A nanobody against a DUF433 domain-containing protein

The surface that this nanobody covered on its target, a DUF433 domain-containing protein, consisted of one face of a helix near the C-terminus, the proline-containing tail beyond it, and a neighboring patch of loops and helix from earlier in the chain. Aliphatic side chains lay there among charged ones, many of them arginines. Nothing was measured at the bench: structures and binding outcomes alike were computed.

Target sequence: MRHQAVKDKAPIHPYISRKKEICDGSPIIKRTRVRVIDIAIEYDRLGYSPDQIADAHPHLGLFQIHDALSYYYEHQEELDAEIASRKKALAELRREFVPKPEEPGE

Starting nanobody: EVQLVESGGGLVQPGRSLTLSCAASGFTISGRIMGWYRQAPGKQRELVAAILGGLTIYADSVKGRFTISRDNAKNSIYLQMNSLRPEDTALYYCAAKKGESSRDSYWGQGTQVTVSS

The predicted pose of the binder on its target:
Amino acid sequence: MRHQAVKDKAPIHPYISRKKEICDGSPIIKRTRVRVIDIAIEYDRLGYSPDQIADAHPHLGLFQIHDALSYYYEHQEELDAEIASRKKALAELRREFVPKPEEPGE
Amino acid sequence: EVQLVESGGGLVQPGRSLTLSCAASGFTISGRIMGWYRQAPGKQRELVAAILGGLTIYADSVKGRFTISRDNAKNSIYLQMNSLRPEDTALYYCAAKKGESSRDSYWGQGTQVTVSS
């Protein structure tokens, strides 16, 4: 039986996309720069409800937030690794040499 | 043109609170590492707090007293500073990483915070 699998299947996550040029290909909510991991952190690590997340992101609807959470749990191992990597990058800021700011004529 | 404009600094008594603001223009703060740094006279600039989405970090000296936050609609970050101490006196800078993997940053001009009796 010949079957166009992509055509015959609804997208699993209609509001999520990956584009290499946006956020290094991290999954995002379509037409935004909001990463799936941003939503996941707010829900899973900060304990916010989907309603509270929507209130904090006035351009997002509950359907996008729930789609992002669904995507996160479906890809959790990969996305938890990304969260850990970004947390490490934040922690490295404590140890970076920070140049003196440009000071106009001292 | 990319700009970061800090505001909200001032002279306050020890134990009081102050909120710093940093308004960004020329780029969107969403998805970027944003941070607050401070520099006291004769000292190196040090990280105070940084934020990426919902992830935050703080210098040990400010944990439990300072809170960094973000408002994407106003394209701004904030630093709520509670229980201020004289050693918090410094010029506070807002910074934004130029790229997600870049070690280079855009910097604001700074806002002075002075904590004195």

Residues are numbered sequentially along each chain, not by an antibody scheme. At the outset, binder Ile33, Leu47, Leu52, Leu55 and Ile57 lay along the target helix between Arg86 and Arg94. Binder Arg45 and Trp107 rested on the tail, where Lys97 of CDR3 paired with target Glu96. Each step was made on, and compared with, the working design, meaning the best one found up to then.

The first step was Ser30→Ile in CDR1, where the serine only grazed target Arg33 and Val34. The variant was predicted to bind better and became the working design. Ile30 lay against both residues and made a backbone hydrogen bond to Arg33, while binder Arg70 gained a salt bridge to target Glu42. The branched, nonpolar side chain probably helped seat CDR1 on this loop.

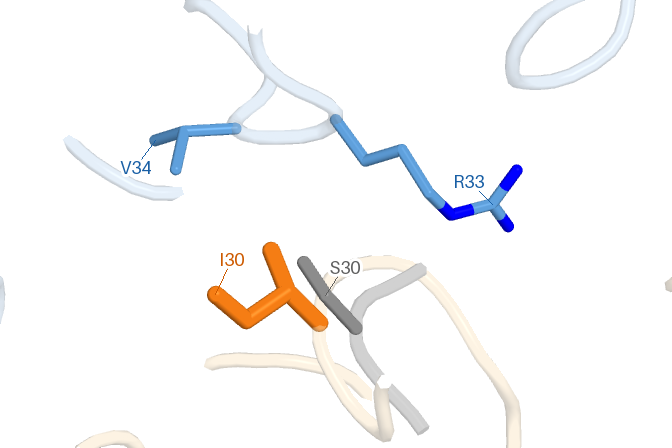
Ser30→Ile beside target Arg33 and Val34, with the old side chain gray, the new one orange and target residues blue. In every panel, a dashed line is a polar contact in that particular model; the discussion ignores those that don't recur across predictions.

Next came Ser101→Lys in CDR3, replacing a serine with no lasting partner on the target. The score was essentially unmoved, and the serine stayed. The lysine merely brushed target Asp24, apparently too lightly to matter; elsewhere, binder Ala50 met target Leu90.

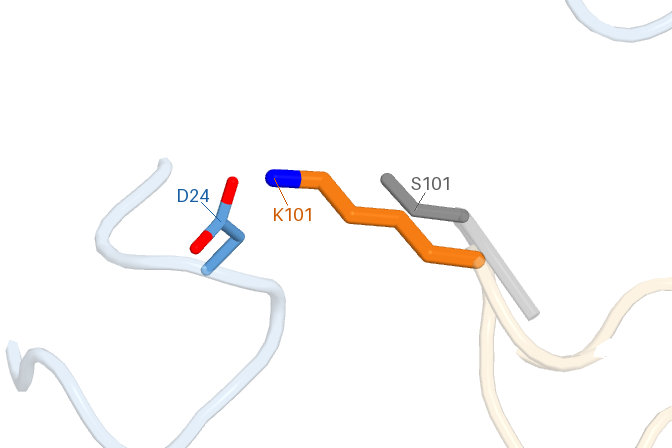
Ser101→Lys with target Asp24.

Leu52→Asn altered a CDR2 residue that rested against target Arg35, Arg86 and Leu90. This mutation was computed to be favorable and was carried forward. Asn52 kept the contact with Leu90 and formed a hydrogen bond to Arg35. An amide oxygen can accept a bond from a guanidinium group, as leucine cannot, which may suit this border between charged and nonpolar surface.

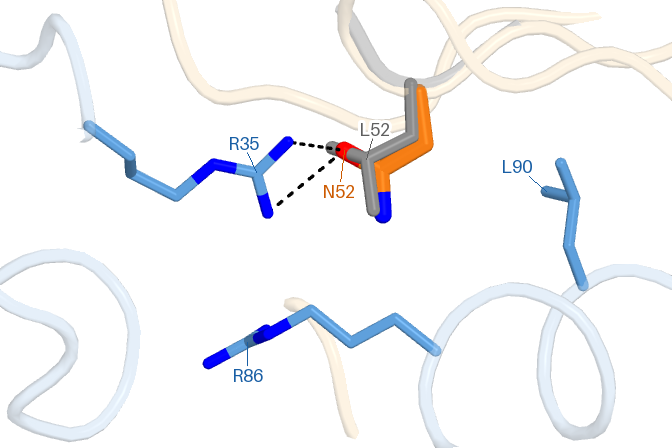
Leu52→Asn among target Arg35, Arg86 and Leu90.

Ser101→Lys was then tried on the new background, in which the serine lightly touched target Asp24. Predicted binding was about the same, so the mutation was not kept. Lys101 did form a salt bridge with Asp24, and binder Glu100 no longer sat near that like charge. Exposed ion pairs often repay little more than the cost of displacing water, which could account for the result.

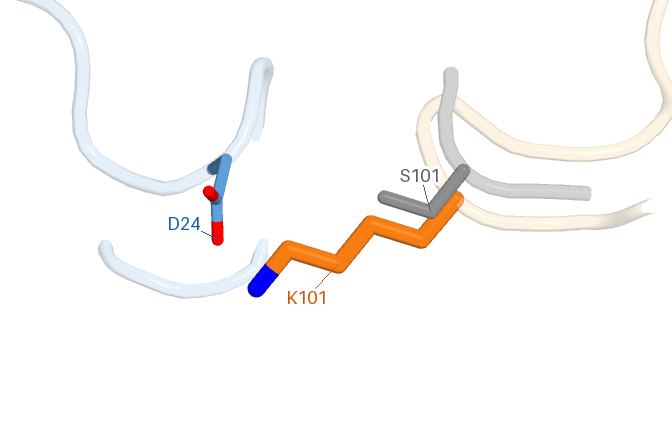
Ser101→Lys and target Asp24 in the design carrying Asn52.

The following step combined Asn52→Ile with Leu55→Asn. Asn52 had engaged target Arg35 and Leu90, and Leu55 had nestled among target Ile41, Arg86 and Lys87. The pair was far inferior by the score and was discarded. Ile52 touched Arg86 and Leu90 but offered no bond to Arg35, and Asn55 retained only Lys87. The binder shifted, and CDR1 lost its backbone bonds to target Arg33. Exchanging the polar and nonpolar roles plausibly mismatched both sites, though their shares could not be separated.

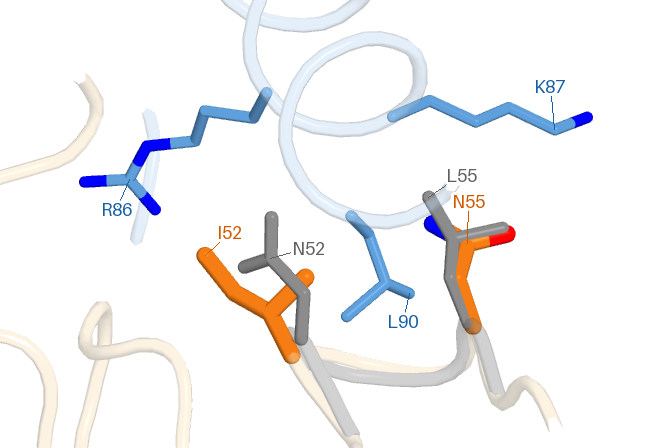
Asn52→Ile and Leu55→Asn with target Arg86, Lys87 and Leu90, the old binder laid onto the new pose.

Asn52→Trp put a large ring in place of the amide that bonded to target Arg35 and touched Leu90. It underperformed in silico, and Asn52 remained. The tryptophan spread over target Arg35, Arg86 and Leu90 without the hydrogen bond, and binder Gly31 lost its backbone bond to target Arg33. A new bond from binder Asn72 to the backbone of target Ala56 did not compensate. A small polar group seemed more useful here than bulk.

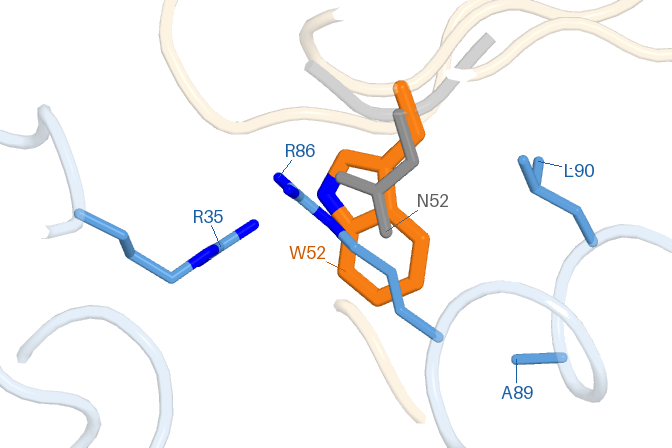
Asn52→Trp with target Arg35, Arg86, Ala89 and Leu90.

In Gly31→Tyr, the residue replaced had met the target through its backbone hydrogen bond to Arg33. The variant was expected to be a weaker binder and was set aside. Tyr31 reached target Val34, Asp38 and His57, hydrogen-bonding to the histidine, but binder Ile30 lost its hold on Arg33 and Val34. The ring apparently gained its contacts at the expense of more valuable ones.

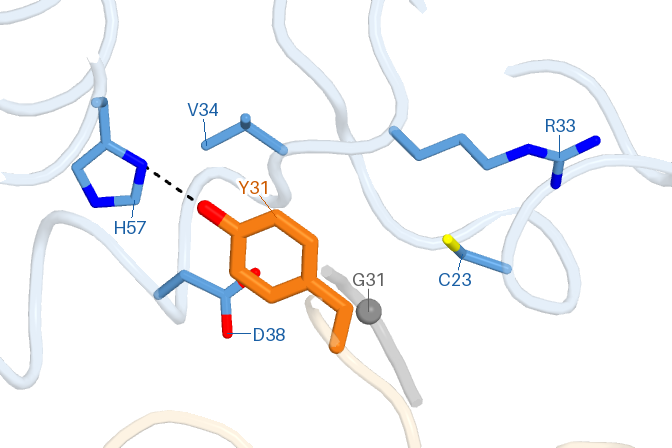
Gly31→Tyr with target Cys23, Arg33, Val34, Asp38 and His57.

Ala50→Tyr and Thr56→Gln were made together in CDR2. The alanine sat against target Leu90, while the threonine skimmed target Lys87 and Leu90. The variant was predicted to bind far worse and was dropped. It could not be placed reliably on the target, so its contacts were unknown. Crowding of the helix by tyrosine was one possibility, but neither mutation was tried alone.

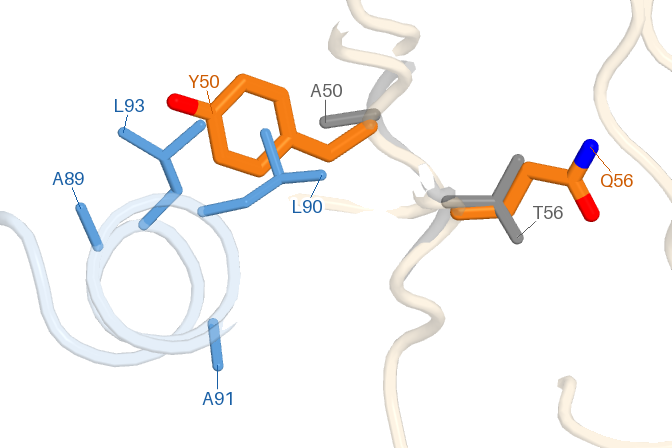
Ala50→Tyr and Thr56→Gln laid onto the earlier design's pose, with target Ala89, Leu90, Ala91 and Leu93.

Ile57→Asn changed a CDR2 side chain that lay across target Leu90, Ala91 and Arg94. The change was computed to be unfavorable, and isoleucine was retained. Asn57 no longer reached Arg94, and binder Trp107 parted from target Val98, although binder Ser101 gained a hydrogen bond to target Asp24. This stretch of helix probably preferred a nonpolar cover.

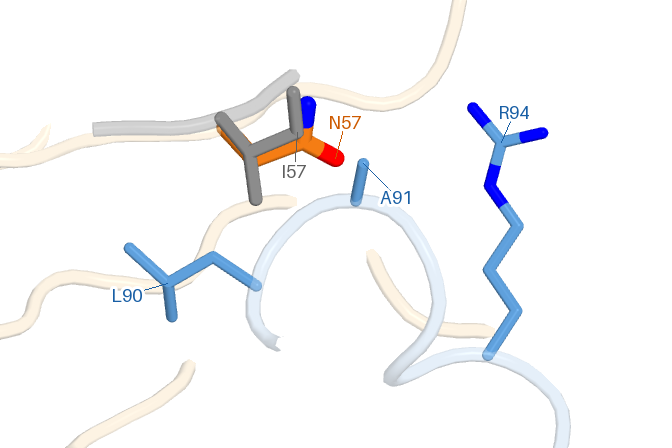
Ile57→Asn against target Leu90, Ala91 and Arg94.

Thr28→Tyr involved a CDR1 residue in only glancing contact with target Arg33. The variant proved inferior by the score and was not adopted. Tyrosine engaged Arg33 no more closely, while binder Gly31 lost its bond to that residue and binder Arg45 left target Val98. The larger side chain seemed to unsettle the interface without adding to it.

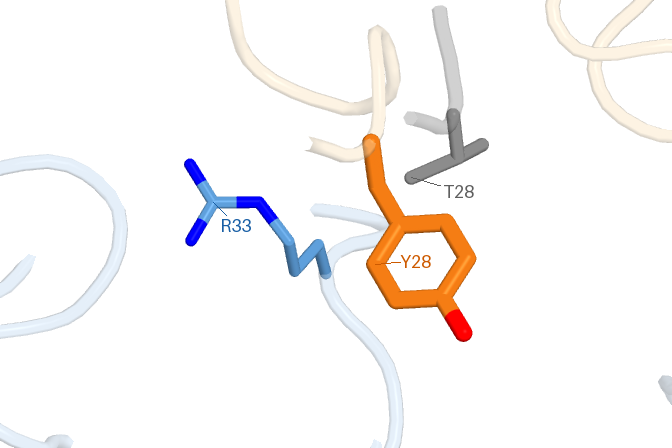
Thr28→Tyr near target Arg33.

Gly31→Ala was then paired with Ser101→Lys. The glycine had a backbone bond to target Arg33, and the serine just reached target Asp24. Together they outperformed the working design in silico, and both were kept. Ala31 leaned on target Arg35 in place of the Arg33 bond, and Lys101 formed a salt bridge with Asp24. Since the lysine alone had been neutral, the gain probably came from the alanine or from the combination. Unlike tyrosine, a methyl group fitted without dislodging binder Ile30.

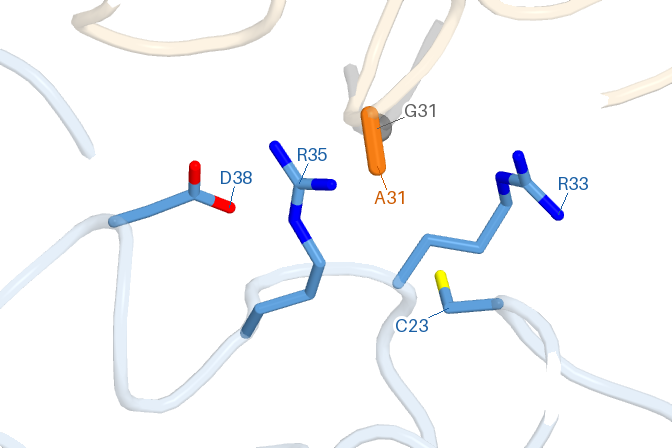
Gly31→Ala with target Cys23, Arg33, Arg35 and Asp38.

Arg32→Tyr replaced a CDR1 residue that had no persistent contact with the target. A much weaker binder was expected, and the arginine stayed. Tyr32 found no partner either, yet the pose moved, separating binder Ala31 from target Arg35 and binder Tyr37 from target Val98, and breaking the Ile30 backbone bond. Direct contacts did not explain this; the arginine may have supported the shape of its own loop.

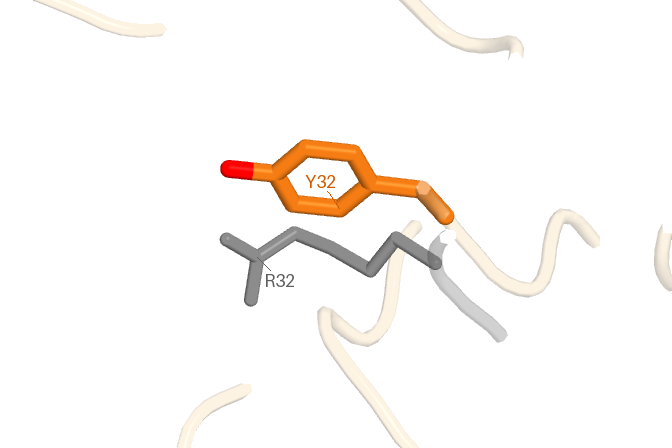
Arg32→Tyr, with no target residue near enough to be drawn.

Ile30→Val shortened the side chain lying on target Arg33 and Val34. The two versions were comparable in silico, and Ile30 was left in place. Valine preserved those contacts and the backbone bond to Arg33, suggesting that either branched side chain sufficed. Added backbone bonds, from binder Ala31 to target Arg33 and binder Thr56 to target Lys87, brought no evident benefit.

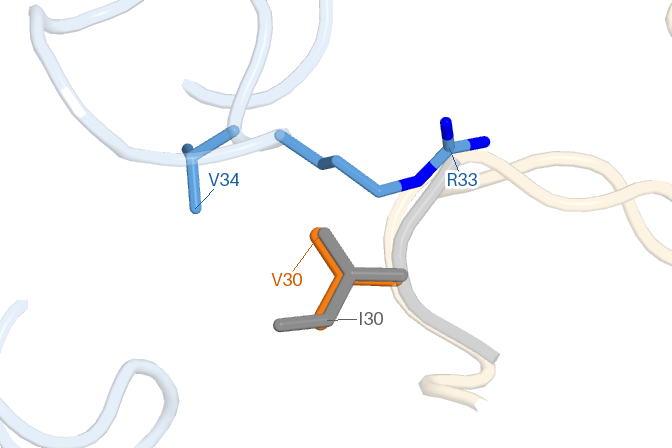
Ile30→Val beside target Arg33 and Val34.

With Thr56→Leu, the residue replaced lay at the fringe of target Lys87 and Leu90. The mutation was computed to be neutral and was not carried forward. Leucine only grazed Leu90, so the position was probably too peripheral to reward extra hydrophobic surface.

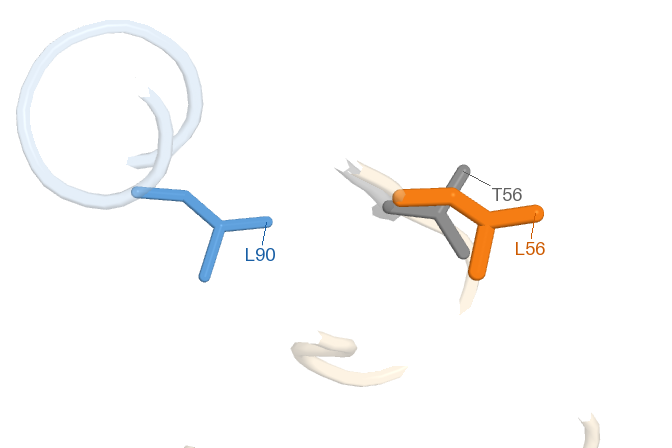
Thr56→Leu near target Leu90.

Leu55→Phe enlarged the residue lodged among target Ile41, Arg86 and Lys87. It underperformed by a wide margin in silico and was rejected. The ring kept Lys87 but traded the others for the target's Arg45 and Ile83. Although binder Asn52 gained a bond to the Arg86 backbone, Ile30 and Ala31 came away from target Arg33 and Arg35, respectively. Shape, and not hydrophobicity alone, appeared to govern this site.

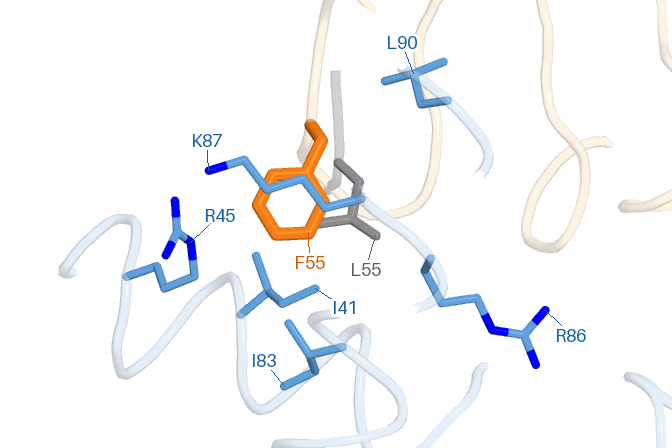
Leu55→Phe with target Ile41, Arg45, Ile83, Arg86, Lys87 and Leu90.

Thr28→Tyr was also combined with Arg32→Trp. The threonine brushed target Arg33, and the arginine had no steady partner on the target. This variant was predicted to bind much worse, leaving the working design unchanged. Neither ring engaged the target steadily, and the Ile30 backbone bond and the contact of Ala31 with target Arg35 were lost. A disturbed CDR1 was again a plausible cause, to which either mutation could have contributed.

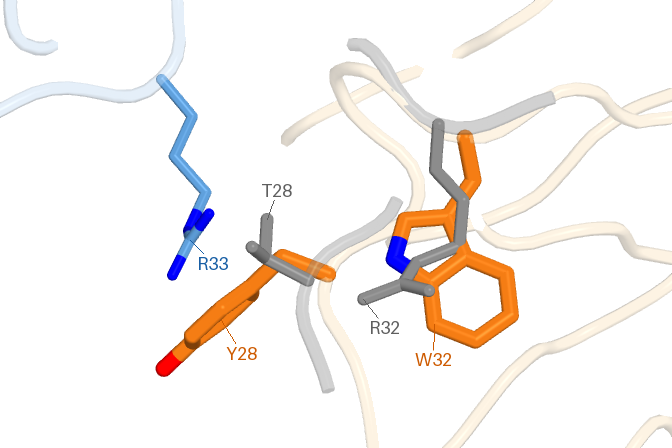
Thr28→Tyr and Arg32→Trp with target Arg33.

The best design overall carried Ser30→Ile, Gly31→Ala, Leu52→Asn and Ser101→Lys. It was far superior to the starting nanobody by the score, and its interface was predicted with moderate confidence.

Final sequence: EVQLVESGGGLVQPGRSLTLSCAASGFTIIARIMGWYRQAPGKQRELVAAINGGLTIYADSVKGRFTISRDNAKNSIYLQMNSLRPEDTALYYCAAKKGEKSRDSYWGQGTQVTVSS

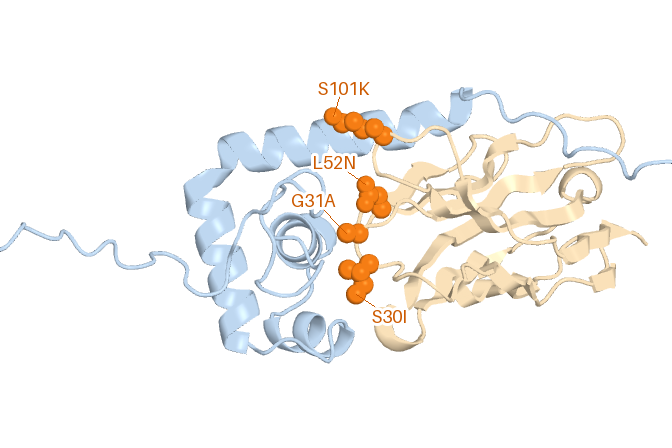
The whole final complex, with the target pale blue, the binder pale orange and the side chains that differ from the start shown as orange spheres.

The predictions favored a binder that covered the target helix around Leu90 with aliphatic side chains, notably leucine at 55 and isoleucine at 57, alongside Leu47 and Ala50. At binder position 52 they favored a small hydrogen-bonding partner for target Arg35. The target loop from Arg33 to Arg35 was best met by isoleucine or valine at 30 and alanine at 31, the latter accompanied by Lys101 opposite target Asp24. Binder Tyr37, Arg45 and Trp107 covered the tail, and Arg70 and Lys97 supplied salt bridges, though none of these was varied. The predictions argued against aromatic rings at 28, 31, 32, 52 and 55, asparagine at 57, and the pairs Ile52 with Asn55 and Tyr50 with Gln56. They also favored keeping binder Arg32, despite its lack of a steady partner, and avoiding new contacts that came at the cost of CDR1's hold on the target loop.